Designing an antibody Fv against a ribonuclease P protein

This site on the ribonuclease P protein component from Desulfobulbaceae posed a mixed chemical problem. Arginines and lysines lay among tyrosines and leucines, across helices, strands and loops, so a binder had to cover nonpolar surface while accommodating positive charge and exposed backbone.

Target sequence: MQRFGQQNSGRLRKTREFNRVYRNGARLYGKGFTLVYLQDEQSGSRFSASRLGISVPRKVGNAVQRNRIKRIIREAFRLHREVFPQGSDVVFTVRPGFPLTGMQAVRDAVAALTGSGGSR

Starting antibody Fv: VH: QVQLVQSGAEVKKPGASVKLSCKASGYTSTTDYVHWVRQAPGQSLEWLGWILIGFGHTQYSQKFQDRVTITRDTSARTSYMELSSLRSGDTAVYFCARQENKNGSLGIEYWGKGTLVTVSS VL: DIQMTQSPDSLAVSLGERATINCKSSQSLEEDMFFGYKLAWYQQKPGQPPKVLIYWGSTRFSGVPDRFSASGSGTDFTLTISSLQAADVAVYYCHQFDGEAWTFGQGTKVEIK

Computed backbone of the complex, before any changes:
């Protein structure tokens, strides 16, 4: 059972998993990023935890900048999973000019796209 | 199938504002985008902006961002576009259009008939 | 905003002949991993709203005849009508959805010679 520690990460890891989301998912357009999400009926439960894949292409920045972007996105997902699409595989795709500099900014931007959070 | 019913023609004076409406009937989703696009007589299509219906998140053309506001009322299934500080160059037909957002669909499939706005002194 | 420039502004083509419309973006458009370039083509007939023909650069929309095809990459894109019919008399627009603003080309009017 301890060999399932990886299952708690909530991560998409395999190229096949990313490709399935890109092919079939809905696209939500943020400023400097896109969320692509696909509700996973194959999980056997609609209450299954969402999983997150992150794509930060090299054109976005150097390795330090790209890793920092990945970290704030992972942190937003870990702390505020409720604002992300539920029961879904989600790919967070970052573009050049990505303006979000902290976890809270990521959380707020995602909430605006999904209807889960602070509105005006 | 989705139908978009737009508000009636408007005649305005320079300096005024206009607020147009676009009501959807049929199946819709909160992940859909509504676009506003205008076309002056004999001229090209000109994109004004979009709104993500579920949350009211918007993106505007840089040319219009200081004068255009796009909103929606989800309970009324209606999007609105307001254009302020009107000038004669704003005389055009204003279309709303709805884009389904599933399975890689990014064509703007459903268009209203358009609303003529005439700006004259 | 990304500018989209079409050529020619108008063209006249005999029935049954090929019509070719070019569209150039002011910067390279992104290709989605699975679908294609973030570019679409629209047909507009007089007195009607636009109708989508092609999206993702080359994918025909449902019900669009296969005489319509599109190709291209980077900044240069082409719509082709392989055998022009009377019903194809219209203005054609390219439309990019890669930038924050989703801009249209100025349009190309296609007529029967």

Residues are numbered sequentially along each chain, not by an antibody scheme. All structures and binding effects described here were computed, not measured. Each design was compared with the parent sequence, the best one up to that point.

1. With heavy-chain T31->M in CDR-H1 and light-chain D98->K in CDR-L3, predicted affinity fell. The aspartate had made a salt bridge and a backbone hydrogen bond with target R95. Lysine kept neither, and light-chain W102 came off target Y29. The methionine only grazed target L28 and Y37, much as threonine had grazed Y37. Charge repulsion was a plausible cause, although the two replacements were not separated.

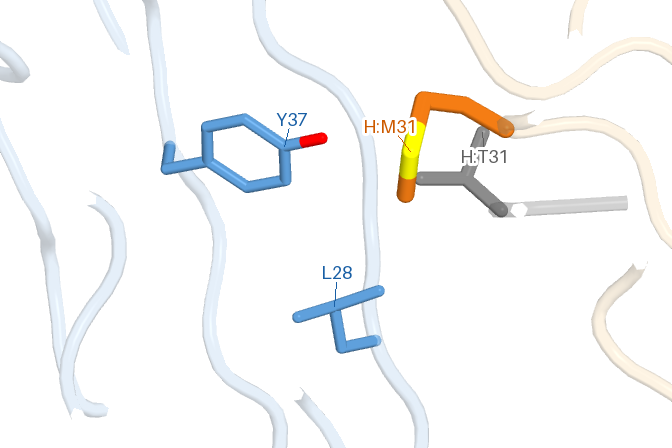
Heavy-chain T31->M beside target L28 and Y37, with the old side chain gray, the new one orange and target residues blue. Each close-up shows one of several predicted models, with close polar atoms joined by dashes; the description keeps to bonds found in a majority of the models.

2. Heavy-chain N101->T in CDR-H3 was predicted to be strongly deleterious. The asparagine had rested against target A26 and R27 and hydrogen-bonded to the R27 backbone. With threonine, the complex could not be modelled reliably. The shorter, branched side chain probably could not reproduce the amide's bond to the strand.

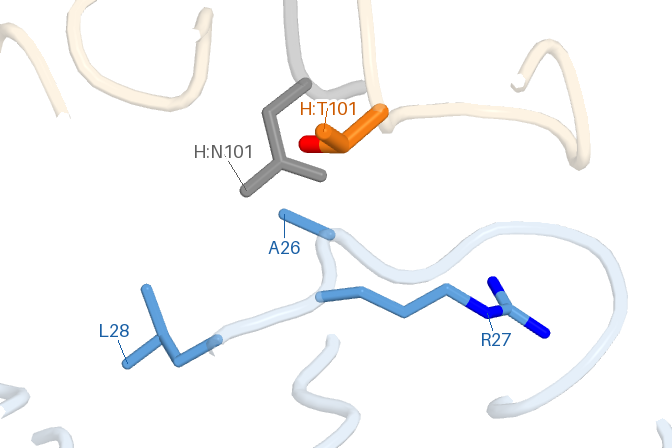
Heavy-chain N101->T with target A26, R27 and L28.

3. Computed binding went down with light-chain E30->K and F34->Y, both in CDR-L1. Tyrosine covered target N19, Y22 and R23 as phenylalanine had. Lysine, however, gave up the glutamate's salt bridge to target R95, and light-chain D98 lost its own. Elsewhere, heavy-chain H57 gained a hydrogen bond to the target A112 backbone, while heavy-chain R72 approached the like-charged target R120. The charge reversal seemed the likelier culprit, but was not tested alone.

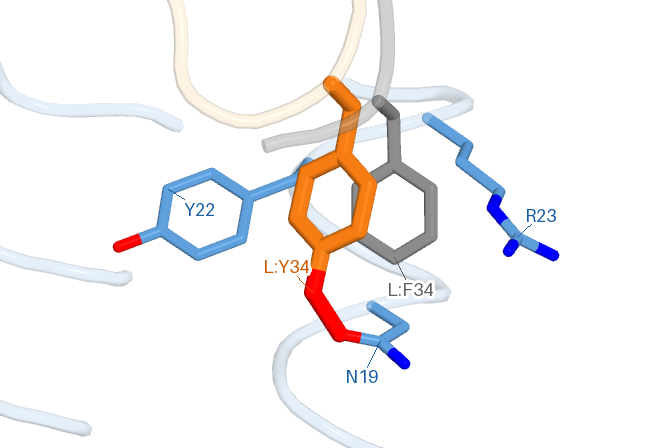
Light-chain F34->Y with target N19, Y22 and R23.

4. Heavy-chain Y33->N in CDR-H1 was expected to hurt. The tyrosine had lain against target Y29, whereas asparagine found no lasting contact, and light-chain F35 also lost its packing against target R27. A small amide apparently could not stand in for the aromatic ring. The starting antibody remained the parent sequence.

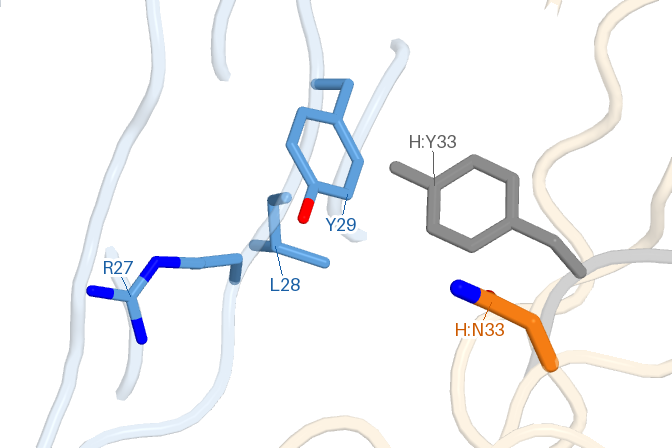
Heavy-chain Y33->N with target R27, L28 and Y29.

5. Heavy-chain T30->D in CDR-H1 was predicted to be beneficial and was carried forward. Neither residue touched the target consistently, so direct contacts did not explain the gain. Longer-range attraction to a basic protein, or an effect on loop shape, was possible.

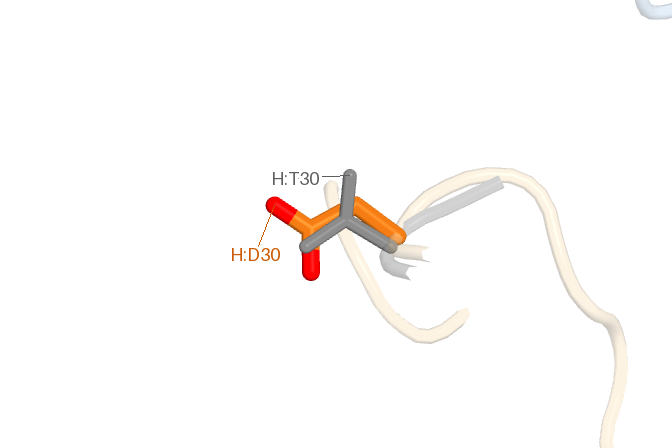
Heavy-chain T30->D, with the old binder laid onto the new pose and no target residue near enough to draw.

6. With light-chain F34->M, predicted affinity rose, and the replacement joined heavy-chain D30 in the parent sequence. Methionine met the same helical patch as phenylalanine, target N19, Y22 and R23. Since the partners were unchanged, the flexible, still nonpolar side chain may simply have fitted among them better than a rigid ring.

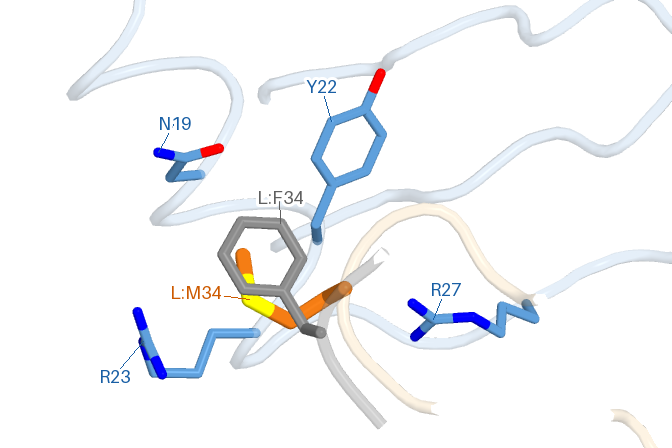
Light-chain F34->M with target N19, Y22, R23 and R27.

7. Heavy-chain F55->I in CDR-H2 sent computed binding down. In the parent sequence, the phenylalanine now spanned target L28, Y37 and T114. Isoleucine reached only T114, and heavy-chain L52 lost contact with target L28 as well. Hydrophobicity alone appeared insufficient without the reach of a ring.

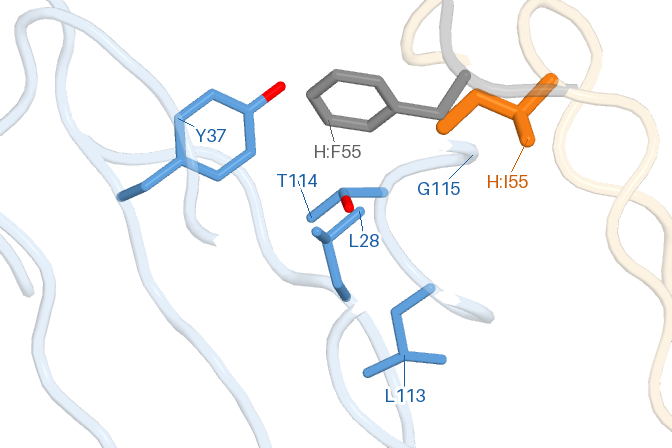
Heavy-chain F55->I with target L28, Y37, L113 and T114.

8. Predicted affinity fell sharply with heavy-chain N101->H. Asparagine had supplied contact with target A26 and the hydrogen bond to the target R27 backbone, while the histidine design had no dependable binding mode. Histidine can form hydrogen bonds too, which suggested that size and geometry mattered here beyond polarity.

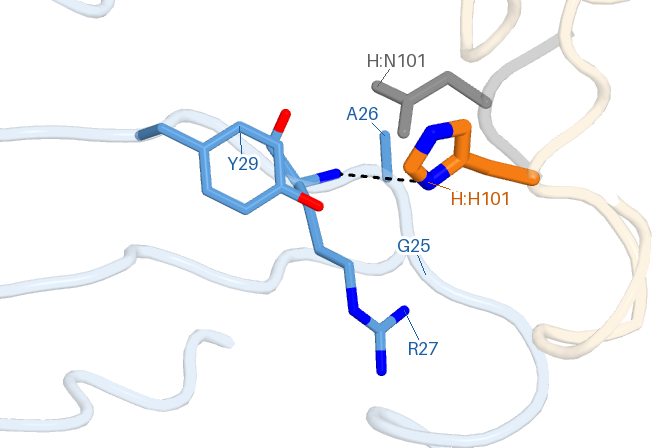
Heavy-chain N101->H with target G25, A26, R27 and Y29.

9. Heavy-chain Y33->W was expected to hurt badly. By this stage the tyrosine both leaned on target Y29 and hydrogen-bonded to the target R27 backbone. With tryptophan, the antibody could not be placed with confidence. The indole is bulkier and lacks the hydroxyl, and either difference might have spoiled the fit.

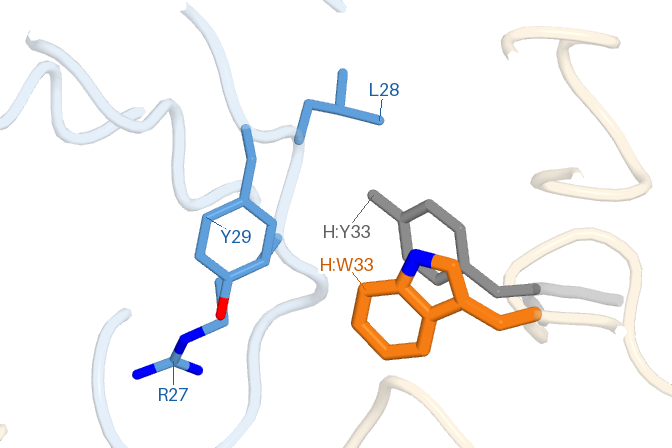
Heavy-chain Y33->W with target R27, L28 and Y29.

10. Light-chain D98->N was predicted to be neutral and was not kept. Asparagine lost the salt bridge to target R95 but preserved the backbone hydrogen bond. The negative charge therefore looked dispensable, perhaps because light-chain E30 also paired with that arginine. The lysine in design 1, by contrast, had lost both interactions and brought a positive charge.

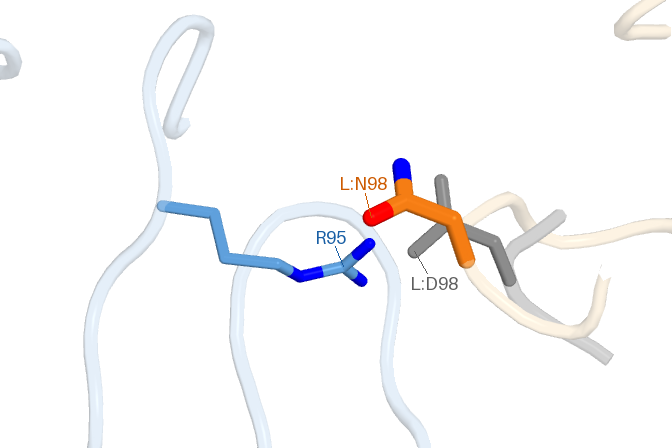
Light-chain D98->N with target R95.

11. Computed binding stayed about level with heavy-chain F55->Y, so phenylalanine remained. Tyrosine retained target L28 and T114, although the contact with target Y37 disappeared, as did that between heavy-chain L52 and target L28. Isoleucine had shared those two losses, which pointed to the ring's own contact with L28 as the more valuable feature.

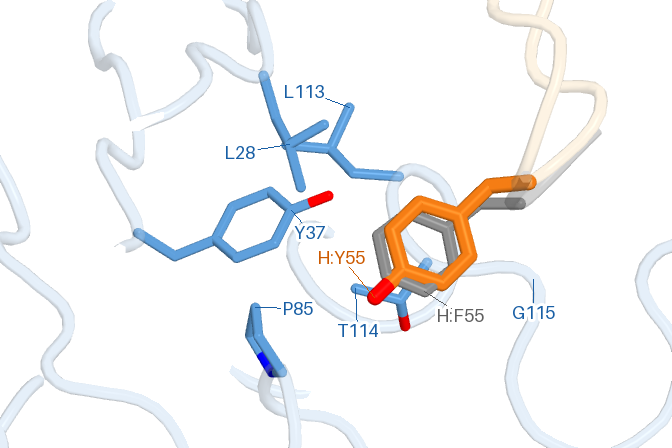
Heavy-chain F55->Y with target L28, Y37, L113 and T114.

12. Together, heavy-chain T58->W in CDR-H2 and light-chain D32->E in CDR-L1 were predicted to be deleterious. Heavy-chain position 58 made no stable contact before or after. The aspartate had formed a salt bridge with target R27, but the longer glutamate hydrogen-bonded to target S55 and lay against target P57, and the antibody shifted. Light-chain M33 gained target F18, and light-chain E100 engaged the target G32 backbone and R95. Meanwhile heavy-chain T31 and L52 left target A26 and L28, and light-chain E30 lost its bridge to target R95. The new contacts apparently did not repay the losses, though neither replacement could be blamed alone.

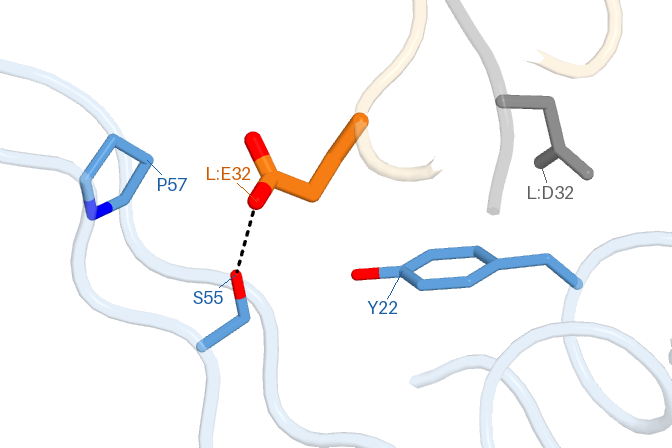
Light-chain D32->E with target Y22, S55 and P57, the old binder laid onto the new pose.

13. Combining heavy-chain N101->L with light-chain M34->W drove computed binding far down. No trustworthy complex emerged to compare with the asparagine's hold on the target strand or the methionine's on the helix. Leucine is close to asparagine in size, but its side chain cannot hydrogen-bond. Given designs 2 and 8, that replacement may have been enough, leaving the tryptophan's effect unknown.

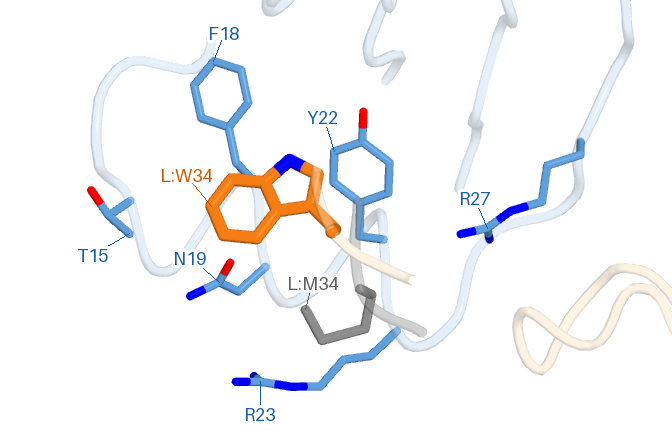
Light-chain M34->W with target F18, N19, Y22, R23 and R27.

14. Heavy-chain N101->F with light-chain M34->Q was expected to hurt severely. Again the binding mode was uncertain. Phenylalanine offered no side-chain hydrogen bond for the target R27 backbone, and glutamine put a polar amide where methionine had met target N19, Y22 and R23. Loss of the asparagine was the likelier cause, but the glutamine was never assessed alone.

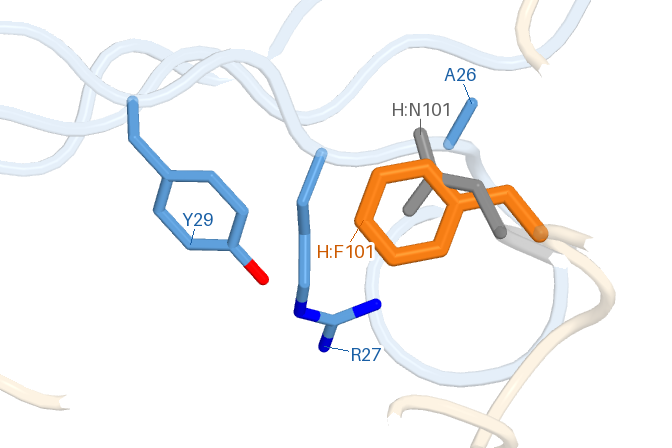
Heavy-chain N101->F with target A26, R27 and Y29, the variant laid onto the earlier design's pose.

15. With heavy-chain G54->K and H57->A, both in CDR-H2, predicted affinity rose, and both were kept. Glycine had made no persistent contact, and lysine only brushed target Y37 and Q39. Alanine sat against target L113, as histidine had. The smaller side chain may have let the loop settle better, but the contacts explained little, and the credit belonged to the pair.

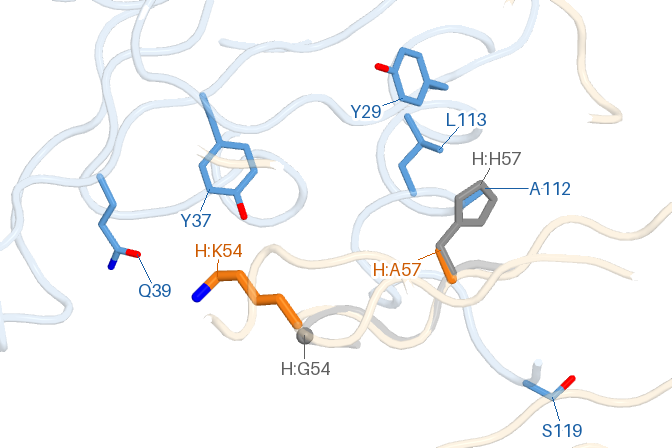
Heavy-chain G54->K and H57->A with target Y29, Y37, Q39, A112 and L113.

Design 15 was the best overall, carrying heavy-chain T30->D, G54->K and H57->A with light-chain F34->M. Its predicted binding was far better than that of the starting antibody, and its interface was modelled with confidence.

Final sequence: VH: QVQLVQSGAEVKKPGASVKLSCKASGYTSDTDYVHWVRQAPGQSLEWLGWILIKFGATQYSQKFQDRVTITRDTSARTSYMELSSLRSGDTAVYFCARQENKNGSLGIEYWGKGTLVTVSS VL: DIQMTQSPDSLAVSLGERATINCKSSQSLEEDMMFGYKLAWYQQKPGQPPKVLIYWGSTRFSGVPDRFSASGSGTDFTLTISSLQAADVAVYYCHQFDGEAWTFGQGTKVEIK

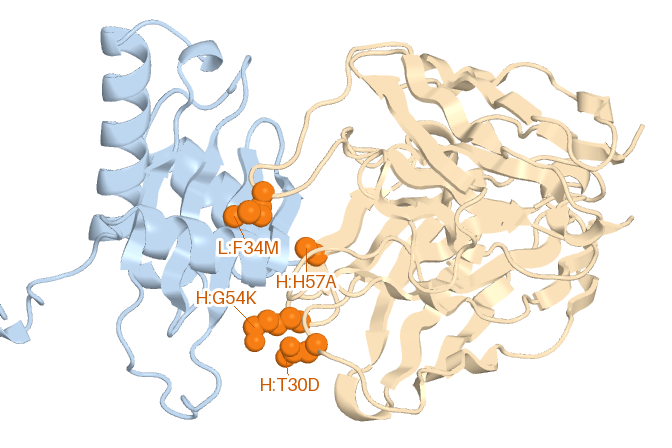
The final complex, with the target pale blue, the binder pale orange and side chains that differ from the start as orange spheres.

The predictions favored a binder that gripped the target strand from A26 to Y29. Heavy-chain N101 and Y33 both hydrogen-bonded to the target R27 backbone, and the tyrosine joined light-chain W102 against target Y29. A compact amide at heavy-chain 101 and a phenol at 33 were preferred over every alternative tried. Heavy-chain 55 did best with an aromatic ring, phenylalanine or tyrosine, reaching target L28 and T114, whereas light-chain 34 favored methionine over phenylalanine against the target helix.

Around that core, the favored design kept light-chain E30 facing target K59 and R95, and light-chain D32 facing target R27. Light-chain 98 accepted either aspartate or asparagine. The models also favored aspartate at heavy-chain 30 and the pairing of heavy-chain K54 with A57. They argued against replacing heavy-chain N101 or Y33 and against removing the ring at heavy-chain 55. More tentatively, since the evidence came from paired replacements, they discouraged lengthening light-chain D32 or putting lysine in place of the acids facing target R95.